# Engineering an Antibody Against a DUF2283 Protein

The target is a bacterial DUF2283 domain-containing protein.

Target sequence: MKIEYDKEADALYIQLREAYVSDNIDIEEGITVDLDEKRHIVGIEVLDASKKLSLKDLVNITIENLPIEKVETSTV

Starting antibody Fv, numbered sequentially along each chain: VH: QLQLQESGPGLVKPSETLTLTCTVSGGSISYLFVVYVWIRQPPGKGLEWIGHIYYDGEPNYNPSLKSRVTVSVDTSKNQFSLKLNSVAATDTALYYCARWLGFQSSVPFQIWGQGTLVTVSS VL: QSALTQPASVSGSPGQSITISCTGTSSDDVDLNKVSWYQQHPGKAPELMIYKVSTRPSGVSDRFSGSKSGNTASLTISGLQAEDEADYYCSSTDIEGVVVFGGGTKLTVL

Backbone model:
């Protein structure tokens, strides 16, 4: 997962998967979901990001209760 | 400040290949949310989209040019390029490179180069 | 041939409102919900004025507005000023991502 901020446009991109984007859907003003050719979500575009989010919040990301250890280690 | 600058020959002979390069300064070309675009404008005429590419995605081209055009990205040089094969007098135009945000229909903010004139003449 | 049709020219007097139309052909897949408008002064690169039909980028005057009805998008300039004299292009994409520009409209301020 990759989060990018473009200061020129005040725009944020949240890439959920590495995939080619072939379509998108506007959820609300300034929020767009990017889709692959099978219409699965690839990423989220956020315009006017500083008006929708505190830039301080972009520095601090907390992921709680992430149960990845047992599933991932069984395949290594 | 992020800036774009076109470079390449001002004069190309008919039937040869036109190669143009756009250099990105003040920012990285590696962003996935960015579309790298080539547009041209024949003297006294309108804008024509040539093609575009995401950083590492498939390019998309104007169908009328698709058989002759290639757009590519070189992240190590922070550049993207246009090749147009078998040029003719009708390819004489002002060539712009641009950086657009979003995919296809979500290009709300744009940065354009100043343009470079390419003349196709014997 | 462009799939977006604009009038070749429009004119207005200072202080008036003018409208520039952009009409898709009936057989095209061009999505006018994604239409954008560009202003180009002589010798300059185009500048984005409106995107997604009616949204203004930061720094663009509120004298510029966009709308859509049926298969026609419109750019309206209110309070017309001399510096508004320029070429105006509409643009959109089809479902395959092909970008189309209209043929352009020359605005003359009388």
């Amino acid at each position: 997962m990759k989060i990018e901020y473009d200061k020129e446009a005040d725009a944020l991109y949240i890439q959920l998967r590495e995939a080619y984007v072939s379509d998108n859907i506007d959820i609300e003003e300034g929020i767009t979901v990017d889709l692959d050719e099978k219409r699965h979500i690839v990423g989220i575009e956020v315009l006017d990001a500083s008006k929708k989010l505190s830039l301080k919040d972009l520095v601090n990301i907390t992921i709680e209760n992430l149960p990845i250890e047992k599933v991932e280690t069984s395949t290594v | 400040q992020l800036q774009l600058q076109e470079s390449g020959p001002g004069l190309v002979k008919p039937s040869e290949t036109l190669t143009l390069t756009c250099t990105v300064s003040g920012g990285s070309i590696s962003y996935l949310f960015v579309v790298y675009v080539w547009i041209r404008q024949p003297p006294g005429k309108g804008l024509e989209w040539i093609g575009h590419i995401y950083y590492d995605g498939e390019p998309n081209y104007n169908p009328s040019l698709k058989s002759r055009v290639t757009v590519s990205v070189d992240t190590s040089k922070n550049q993207f390029s246009l090749k147009l094969n078998s040029v003719a007098a009708t390819d004489t135009a002002l060539y712009y490179c641009a950086r657009w945000l979003g995919f296809q229909s979500s290009v709300p903010f744009q940065i354009w180069g100043q343009g470079t004139l390419v003349t196709v003449s014997s | 041939q462009s799939a977006l049709t604009q009038p070749a020219s429009v004119s207005g007097s200072p202080g008036q409102s003018i409208t520039i139309s952009c009409t898709g052909t009936s057989s095209d897949d061009v999505d006018l919900n994604k239409v954008s408008w560009y202003q180009q002064h002589p010798g300059k690169a185009p500048e984005l004025m409106i995107y997604k039909v009616s949204t203004r980028p930061s720094g663009v005057s509120d004298r510029f507005s966009g709308s859509k009805s049926g298969n026609t998008a419109s750019l309206t300039i209110s309070g017309l000023q001399a510096e508004d004299e320029a070429d105006y292009y509409c643009s959109s994409t089809d479902i395959e991502g092909v970008v189309v520009f209209g043929g352009g409209t020359k605005l003359t301020v009388l």

All structures and binding changes described here are computed predictions, not experimental observations.

## CDR-H1, CDR-L2 and the middle of CDR-H3

Trial 1 combines heavy-chain Leu32→Ile with light-chain Thr55→Lys. Predicted affinity stands above that of the starting antibody. Ile32 keeps leucine's backbone hydrogen bond to target Glu4 and contact with Gln15, adding packing against Lys2, Glu4 and Tyr13. Lys55 forms a salt bridge with target Asp26, where threonine had no lasting contact. Either edit could explain the gain. Both enter the working design, which changes only when a trial improves on it.

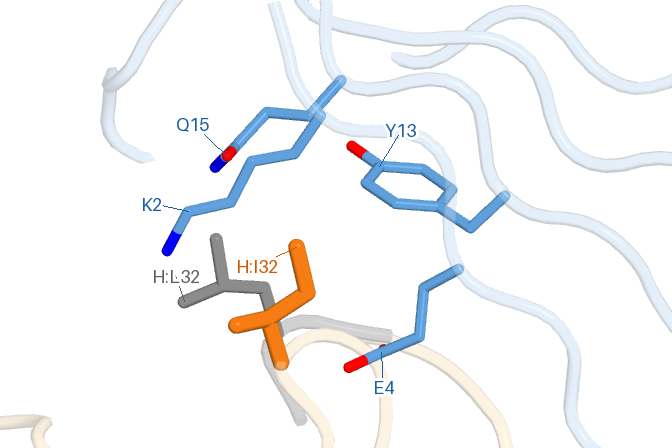
Heavy-chain Leu32→Ile, with the old side chain gray, the new one orange, and target Lys2, Glu4, Tyr13 and Gln15 blue. Each close-up shows one of several predicted models, with close polar atoms joined by dashes; some don't hold up in repeat predictions, and the text doesn't count them.

Trial 2 makes heavy-chain Phe103→Leu in CDR-H3, and modelled binding gets worse. The ring touches target Tyr13, Val21 and Asp34, whereas leucine reaches only Val21. The smaller side chain probably covers this surface less well.

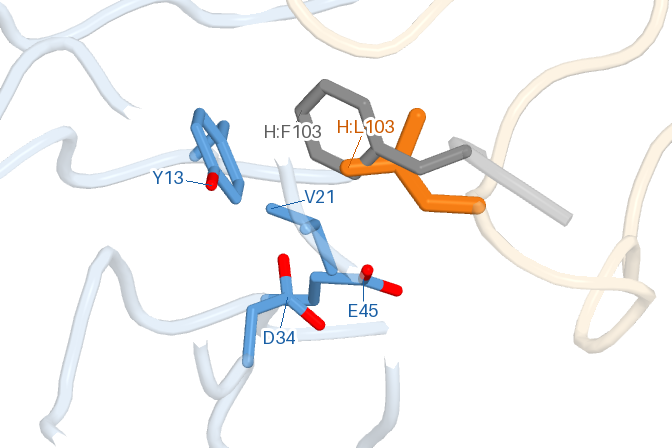
Heavy-chain Phe103→Leu beside target Tyr13, Val21, Asp34 and Glu45.

Trial 3 pairs heavy-chain Tyr31→Ser with Phe103→Leu. The prediction is a loss. Ser31 replaces packing against target Glu4 with a hydrogen bond. Leu103 gains backbone hydrogen bonds to target Asn24 and Glu45 but loses Asp34, while heavy-chain Pro108 leaves target Leu47. The new bonds apparently do not repay the lost packing.

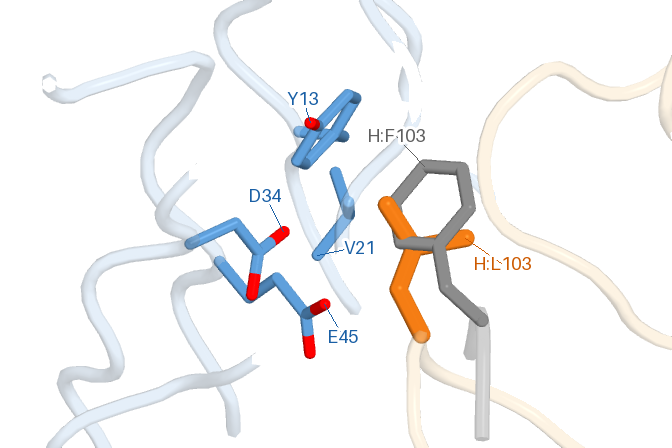
Heavy-chain Phe103→Leu with target Tyr13, Val21, Asp34 and Glu45.

Trial 4 introduces heavy-chain Phe103→Met and Phe109→Arg with light-chain Lys52→Arg. Computed affinity is sharply reduced. Beforehand, Phe103 covers its usual patch, Phe109 rests against target Glu8 and Ala9, and Lys52 bonds to target Asn24 and Asp26. The variant cannot be placed reliably on the target, so contacts cannot identify the cause.

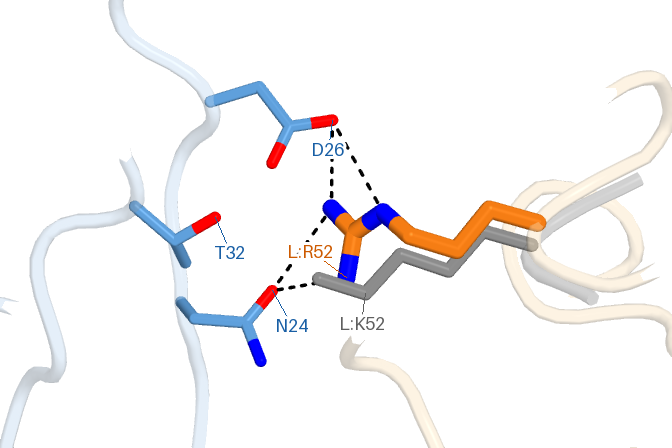
Light-chain Lys52→Arg near target Asn24, Asp26 and Thr32.

Trial 5 makes heavy-chain Tyr31→Pro, Ile32→Phe and Leu101→Asp. Together they greatly weaken predicted affinity, leaving the binding geometry uncertain. Leu101 lies against target Asp6, so an aspartate there may be repelled. Proline and a bulkier phenylalanine could also disturb the fit of CDR-H1 against target Glu4.

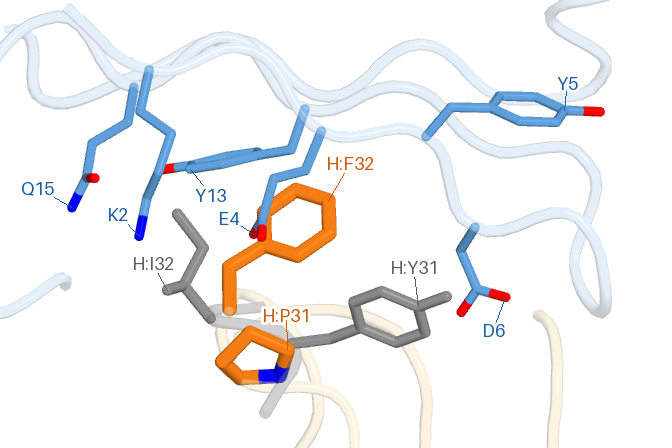
Heavy-chain Tyr31→Pro and Ile32→Phe near target Lys2, Glu4, Tyr13 and Gln15.

## CDR-H1 and the flanks of CDR-H3

Trial 6 makes heavy-chain Phe33→Ile. Expected affinity stands about level with that of the working design. Isoleucine keeps the contact with target Tyr13 and adds Glu45, but loses a backbone hydrogen bond to Glu4. The exchange appears even, and the edit is not adopted.

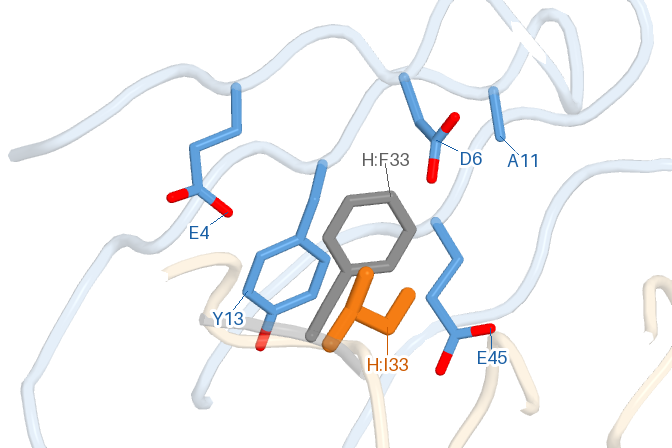
Heavy-chain Phe33→Ile beside target Glu4, Tyr13 and Glu45.

Trial 7 combines heavy-chain Tyr31→Ser, Phe33→Ile and Phe109→His, and modelled binding gets better. Ser31 hydrogen-bonds to target Glu4, and Ile33 repeats its contacts from trial 6. His109 preserves packing against target Glu8 and Ala9 and adds a hydrogen bond to the Glu8 backbone, something a phenyl ring cannot offer. Because Ile33 alone is neutral, the gain probably needs at least one of the other edits. All three are carried forward.

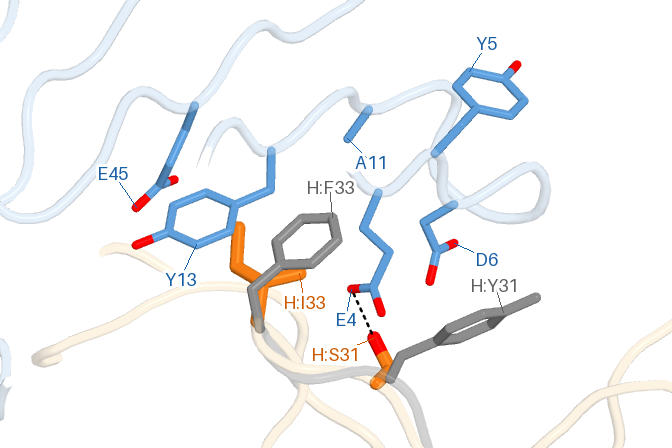
Heavy-chain Tyr31→Ser and Phe33→Ile near target Glu4, Tyr13 and Glu45.

Trial 8 applies heavy-chain Phe103→Leu to this new background. The predicted result is a loss. Leucine retains target Tyr13 and Val21 but gives up Asp34 and a backbone hydrogen bond to Asn24, again suggesting that the broad ring fits better.

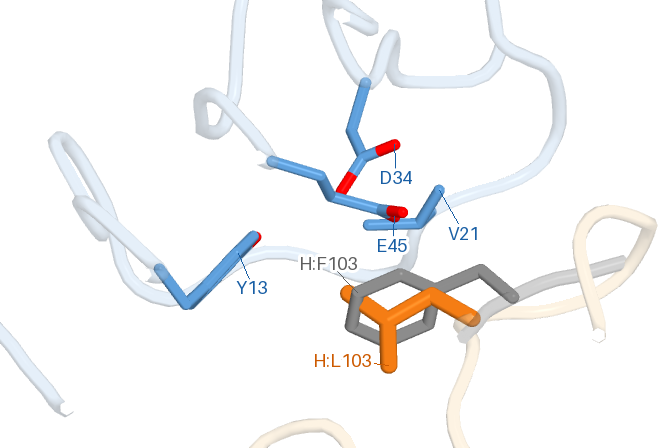
Heavy-chain Phe103→Leu among target Tyr13, Val21, Asp34 and Glu45.

Trial 9 makes heavy-chain Gln110→Ala, and computed affinity is reduced. Neither residue touches the target consistently, but neighbouring heavy-chain His109 loses its hydrogen bond and packing with target Glu8. Glutamine may therefore help indirectly, by supporting the loop's shape.

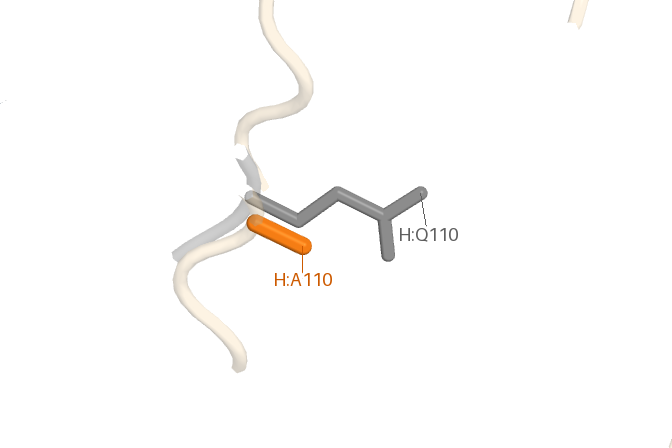
Heavy-chain Gln110→Ala, with no target residue near enough to draw.

Trial 10 combines heavy-chain Phe103→Leu, Pro108→Val and His109→Tyr. The set weakens predicted affinity. Packing survives at all three positions, with valine meeting target Leu47 as proline does. However, Leu103 lacks the backbone hydrogen bond to target Asn24, and Tyr109 lacks the bond to the target Glu8 backbone. These polar losses may account for the decline.

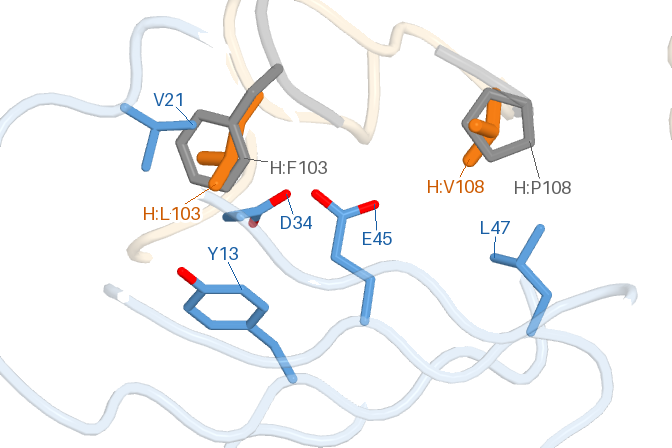
Heavy-chain Phe103→Leu and Pro108→Val near target Tyr13, Val21, Asp34 and Leu47.

## CDR-H3 against target Asp6 to Ala11

Trial 11 makes heavy-chain Leu101→Tyr. Expected affinity rises above that of the working design, and the edit is kept. Both residues contact target Asp6, Ala9 and Ala11, and heavy-chain Phe103 even loses its bond to target Asn24, so the contacts alone do not explain the gain. The larger ring may fill the space over the two small alanines more completely.

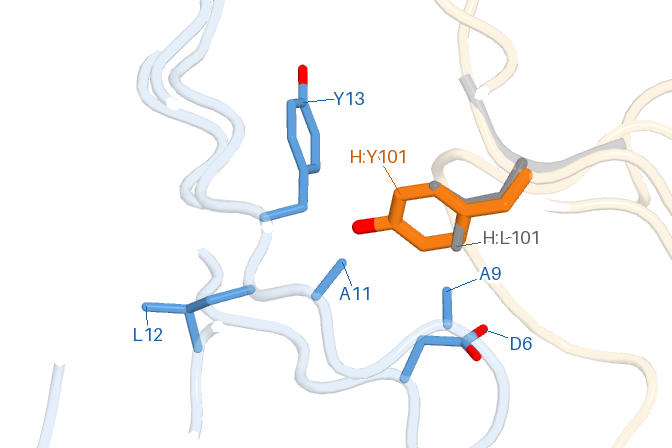
Heavy-chain Leu101→Tyr beside target Asp6, Ala9 and Ala11.

Trial 12 makes heavy-chain His109→Asn, and modelled binding worsens. Asparagine still touches target Ala9 but neither packs against Glu8 nor bonds to its backbone. Polarity alone seems insufficient without histidine's size and shape.

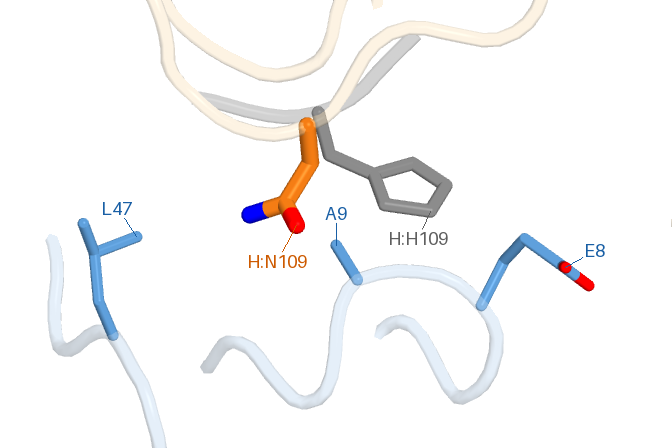
Heavy-chain His109→Asn near target Glu8, Ala9 and Leu47.

Trial 13 pairs heavy-chain Ile33→Glu with Tyr101→Val. The prediction is a large loss, with no dependable structure for the complex. Ile33 lies against target Tyr13 and Glu45, so glutamate would probably bring like charges together. Valine may also be too short to replace the tyrosine ring, but the two effects cannot be separated.

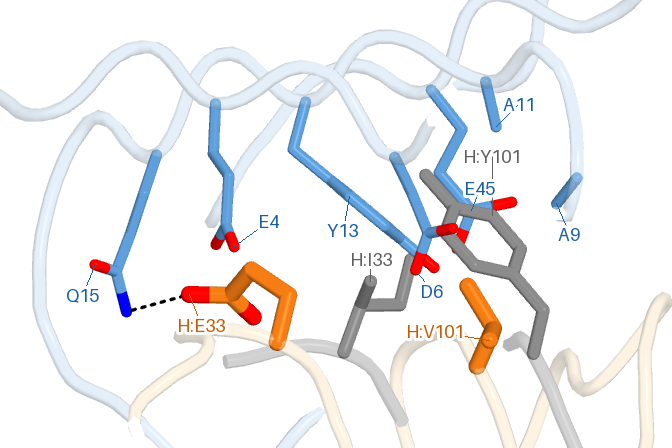
Heavy-chain Ile33→Glu and Tyr101→Val near target Asp6, Ala9, Ala11, Tyr13 and Glu45.

## Around target Tyr20 and Glu45

Trial 14 makes heavy-chain Gln104→Ser. Computed affinity is essentially unchanged. The shorter serine loses glutamine's hydrogen bond to target Tyr20 and finds no steady replacement, suggesting that this bond contributes little. The working design keeps Gln104.

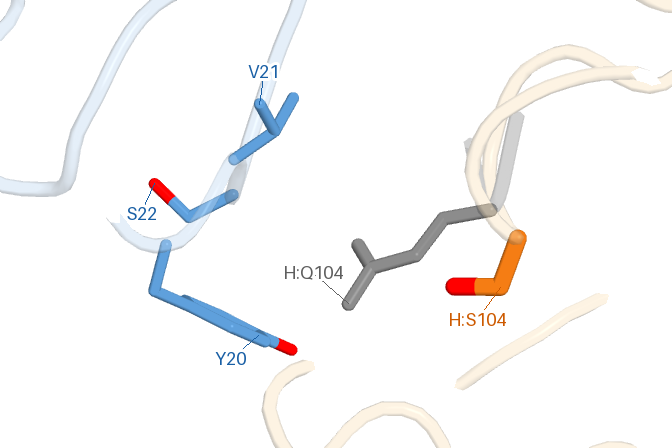
Heavy-chain Gln104→Ser beside target Tyr20, Val21 and Ser22.

Trial 15 makes heavy-chain Ile33→His, which improves predicted affinity and is carried forward. Histidine maintains packing against target Tyr13 and Glu45 and adds a hydrogen bond to Glu45, plausibly suiting that acidic residue better than a hydrocarbon does. Heavy-chain contacts also change elsewhere: Tyr101 reaches target Glu45, and Phe103 exchanges target Tyr13 and Asp34 for Ser22 and Asp23.

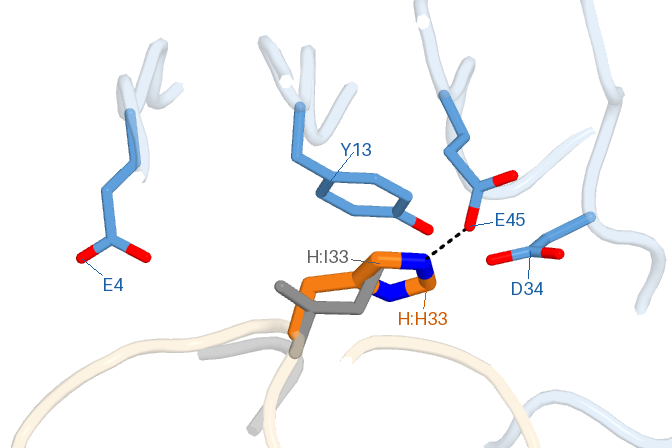
Heavy-chain Ile33→His among target Glu4, Tyr13, Asp34 and Glu45.

## CDR-H2 and the CDR-H3 loop

Trial 16 pairs heavy-chain Tyr55→Phe in CDR-H2 with Gly102→Leu in CDR-H3. Expected affinity falls far below that of the working design. Gly102 only grazes target Glu45, and neither new residue makes a stable contact. The antibody shifts, and heavy-chain Ile32 loses its bond to target Glu4 and its packing against Tyr13 and Gln15. The loop may need glycine's small size or flexibility, although neither edit is tested alone.

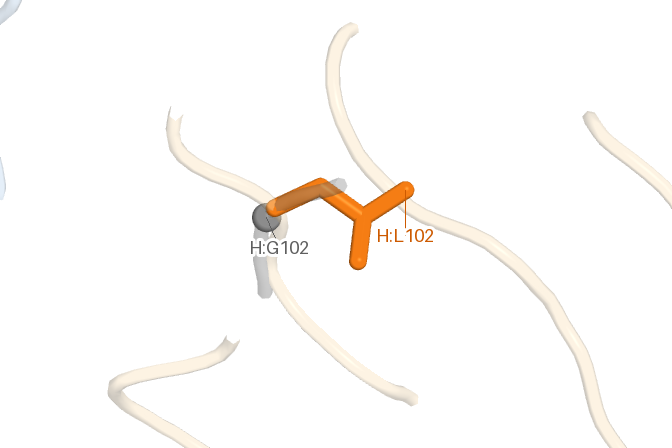
Heavy-chain Gly102→Leu, with the old antibody overlaid on the new pose and no target residue near enough to draw.

Trial 17 combines heavy-chain Trp100→Phe, Phe103→Leu and His109→Tyr, and modelled binding gets much worse. Leu103 keeps the same target partners, while Tyr109 loses both interactions with target Glu8. Neither residue at heavy-chain position 100 steadily contacts the target. Tryptophan might brace the loop, but the contacts explain the size of this loss only partly.

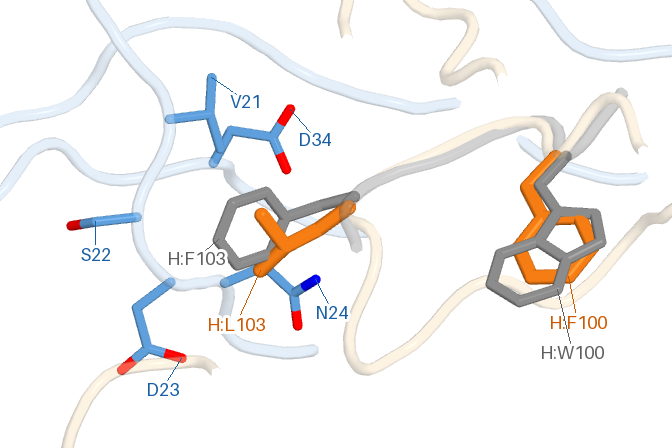
Heavy-chain Trp100→Phe and Phe103→Leu, shown with target Val21, Ser22 and Asp23.

Trial 18 makes heavy-chain Arg99→Lys. The predicted outcome is a loss. Both residues form a salt bridge with target Asp6, so the contacts offer no clear reason. Arginine's flat guanidinium group may pair with the carboxylate in a better geometry.

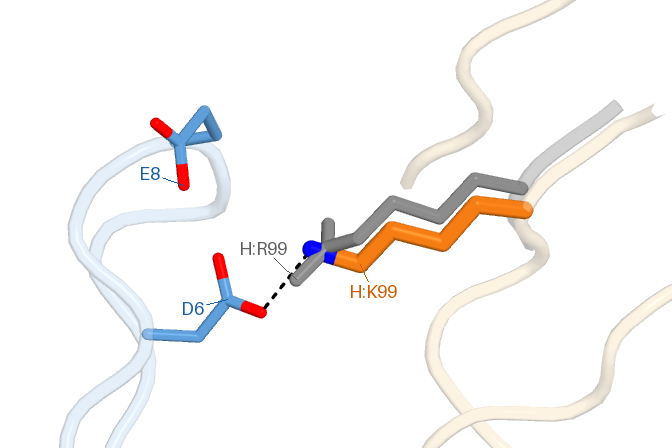
Heavy-chain Arg99→Lys beside target Asp6 and Glu8.

## The whole interface

The best design comes from trial 15 and is predicted to bind far better than the starting antibody, with a confidently modelled interface. It carries heavy-chain Tyr31→Ser, Leu32→Ile, Phe33→His, Leu101→Tyr and Phe109→His, plus light-chain Thr55→Lys.

Final sequence: VH: QLQLQESGPGLVKPSETLTLTCTVSGGSISSIHVVYVWIRQPPGKGLEWIGHIYYDGEPNYNPSLKSRVTVSVDTSKNQFSLKLNSVAATDTALYYCARWYGFQSSVPHQIWGQGTLVTVSS VL: QSALTQPASVSGSPGQSITISCTGTSSDDVDLNKVSWYQQHPGKAPELMIYKVSKRPSGVSDRFSGSKSGNTASLTISGLQAEDEADYYCSSTDIEGVVVFGGGTKLTVL

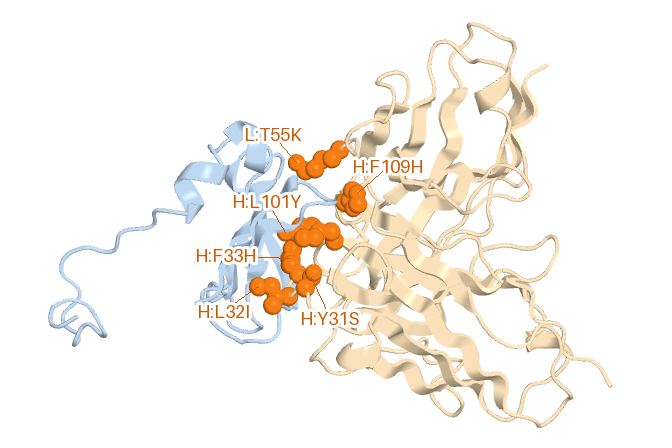
The final complex, with the target pale blue, the antibody pale orange, and side chains that differ from the start as orange spheres.

The predictions favor a binder that meets this acidic surface with positive charges and hydrogen-bond donors. Heavy-chain Arg99 pairs with target Asp6, light-chain Lys34 with target Asp23, and light-chain Lys52 and Lys55 with target Asp26.

On the heavy chain, they favor rings that both pack and bond: His33 at target Glu45 and His109 at the target Glu8 backbone. Aromatic Tyr101 and Phe103 each outperform leucine. Compact nonpolar side chains complete the fit, with Ile32 beside target Glu4 and Tyr13, and Pro108 against target Leu47.

They disfavor heavy-chain lysine at 99, asparagine at 109 and alanine at 110. Less certainly, because the evidence comes from combined edits, they also argue against acidic residues at heavy-chain 33 or 101, added bulk at Gly102, and replacement of Trp100.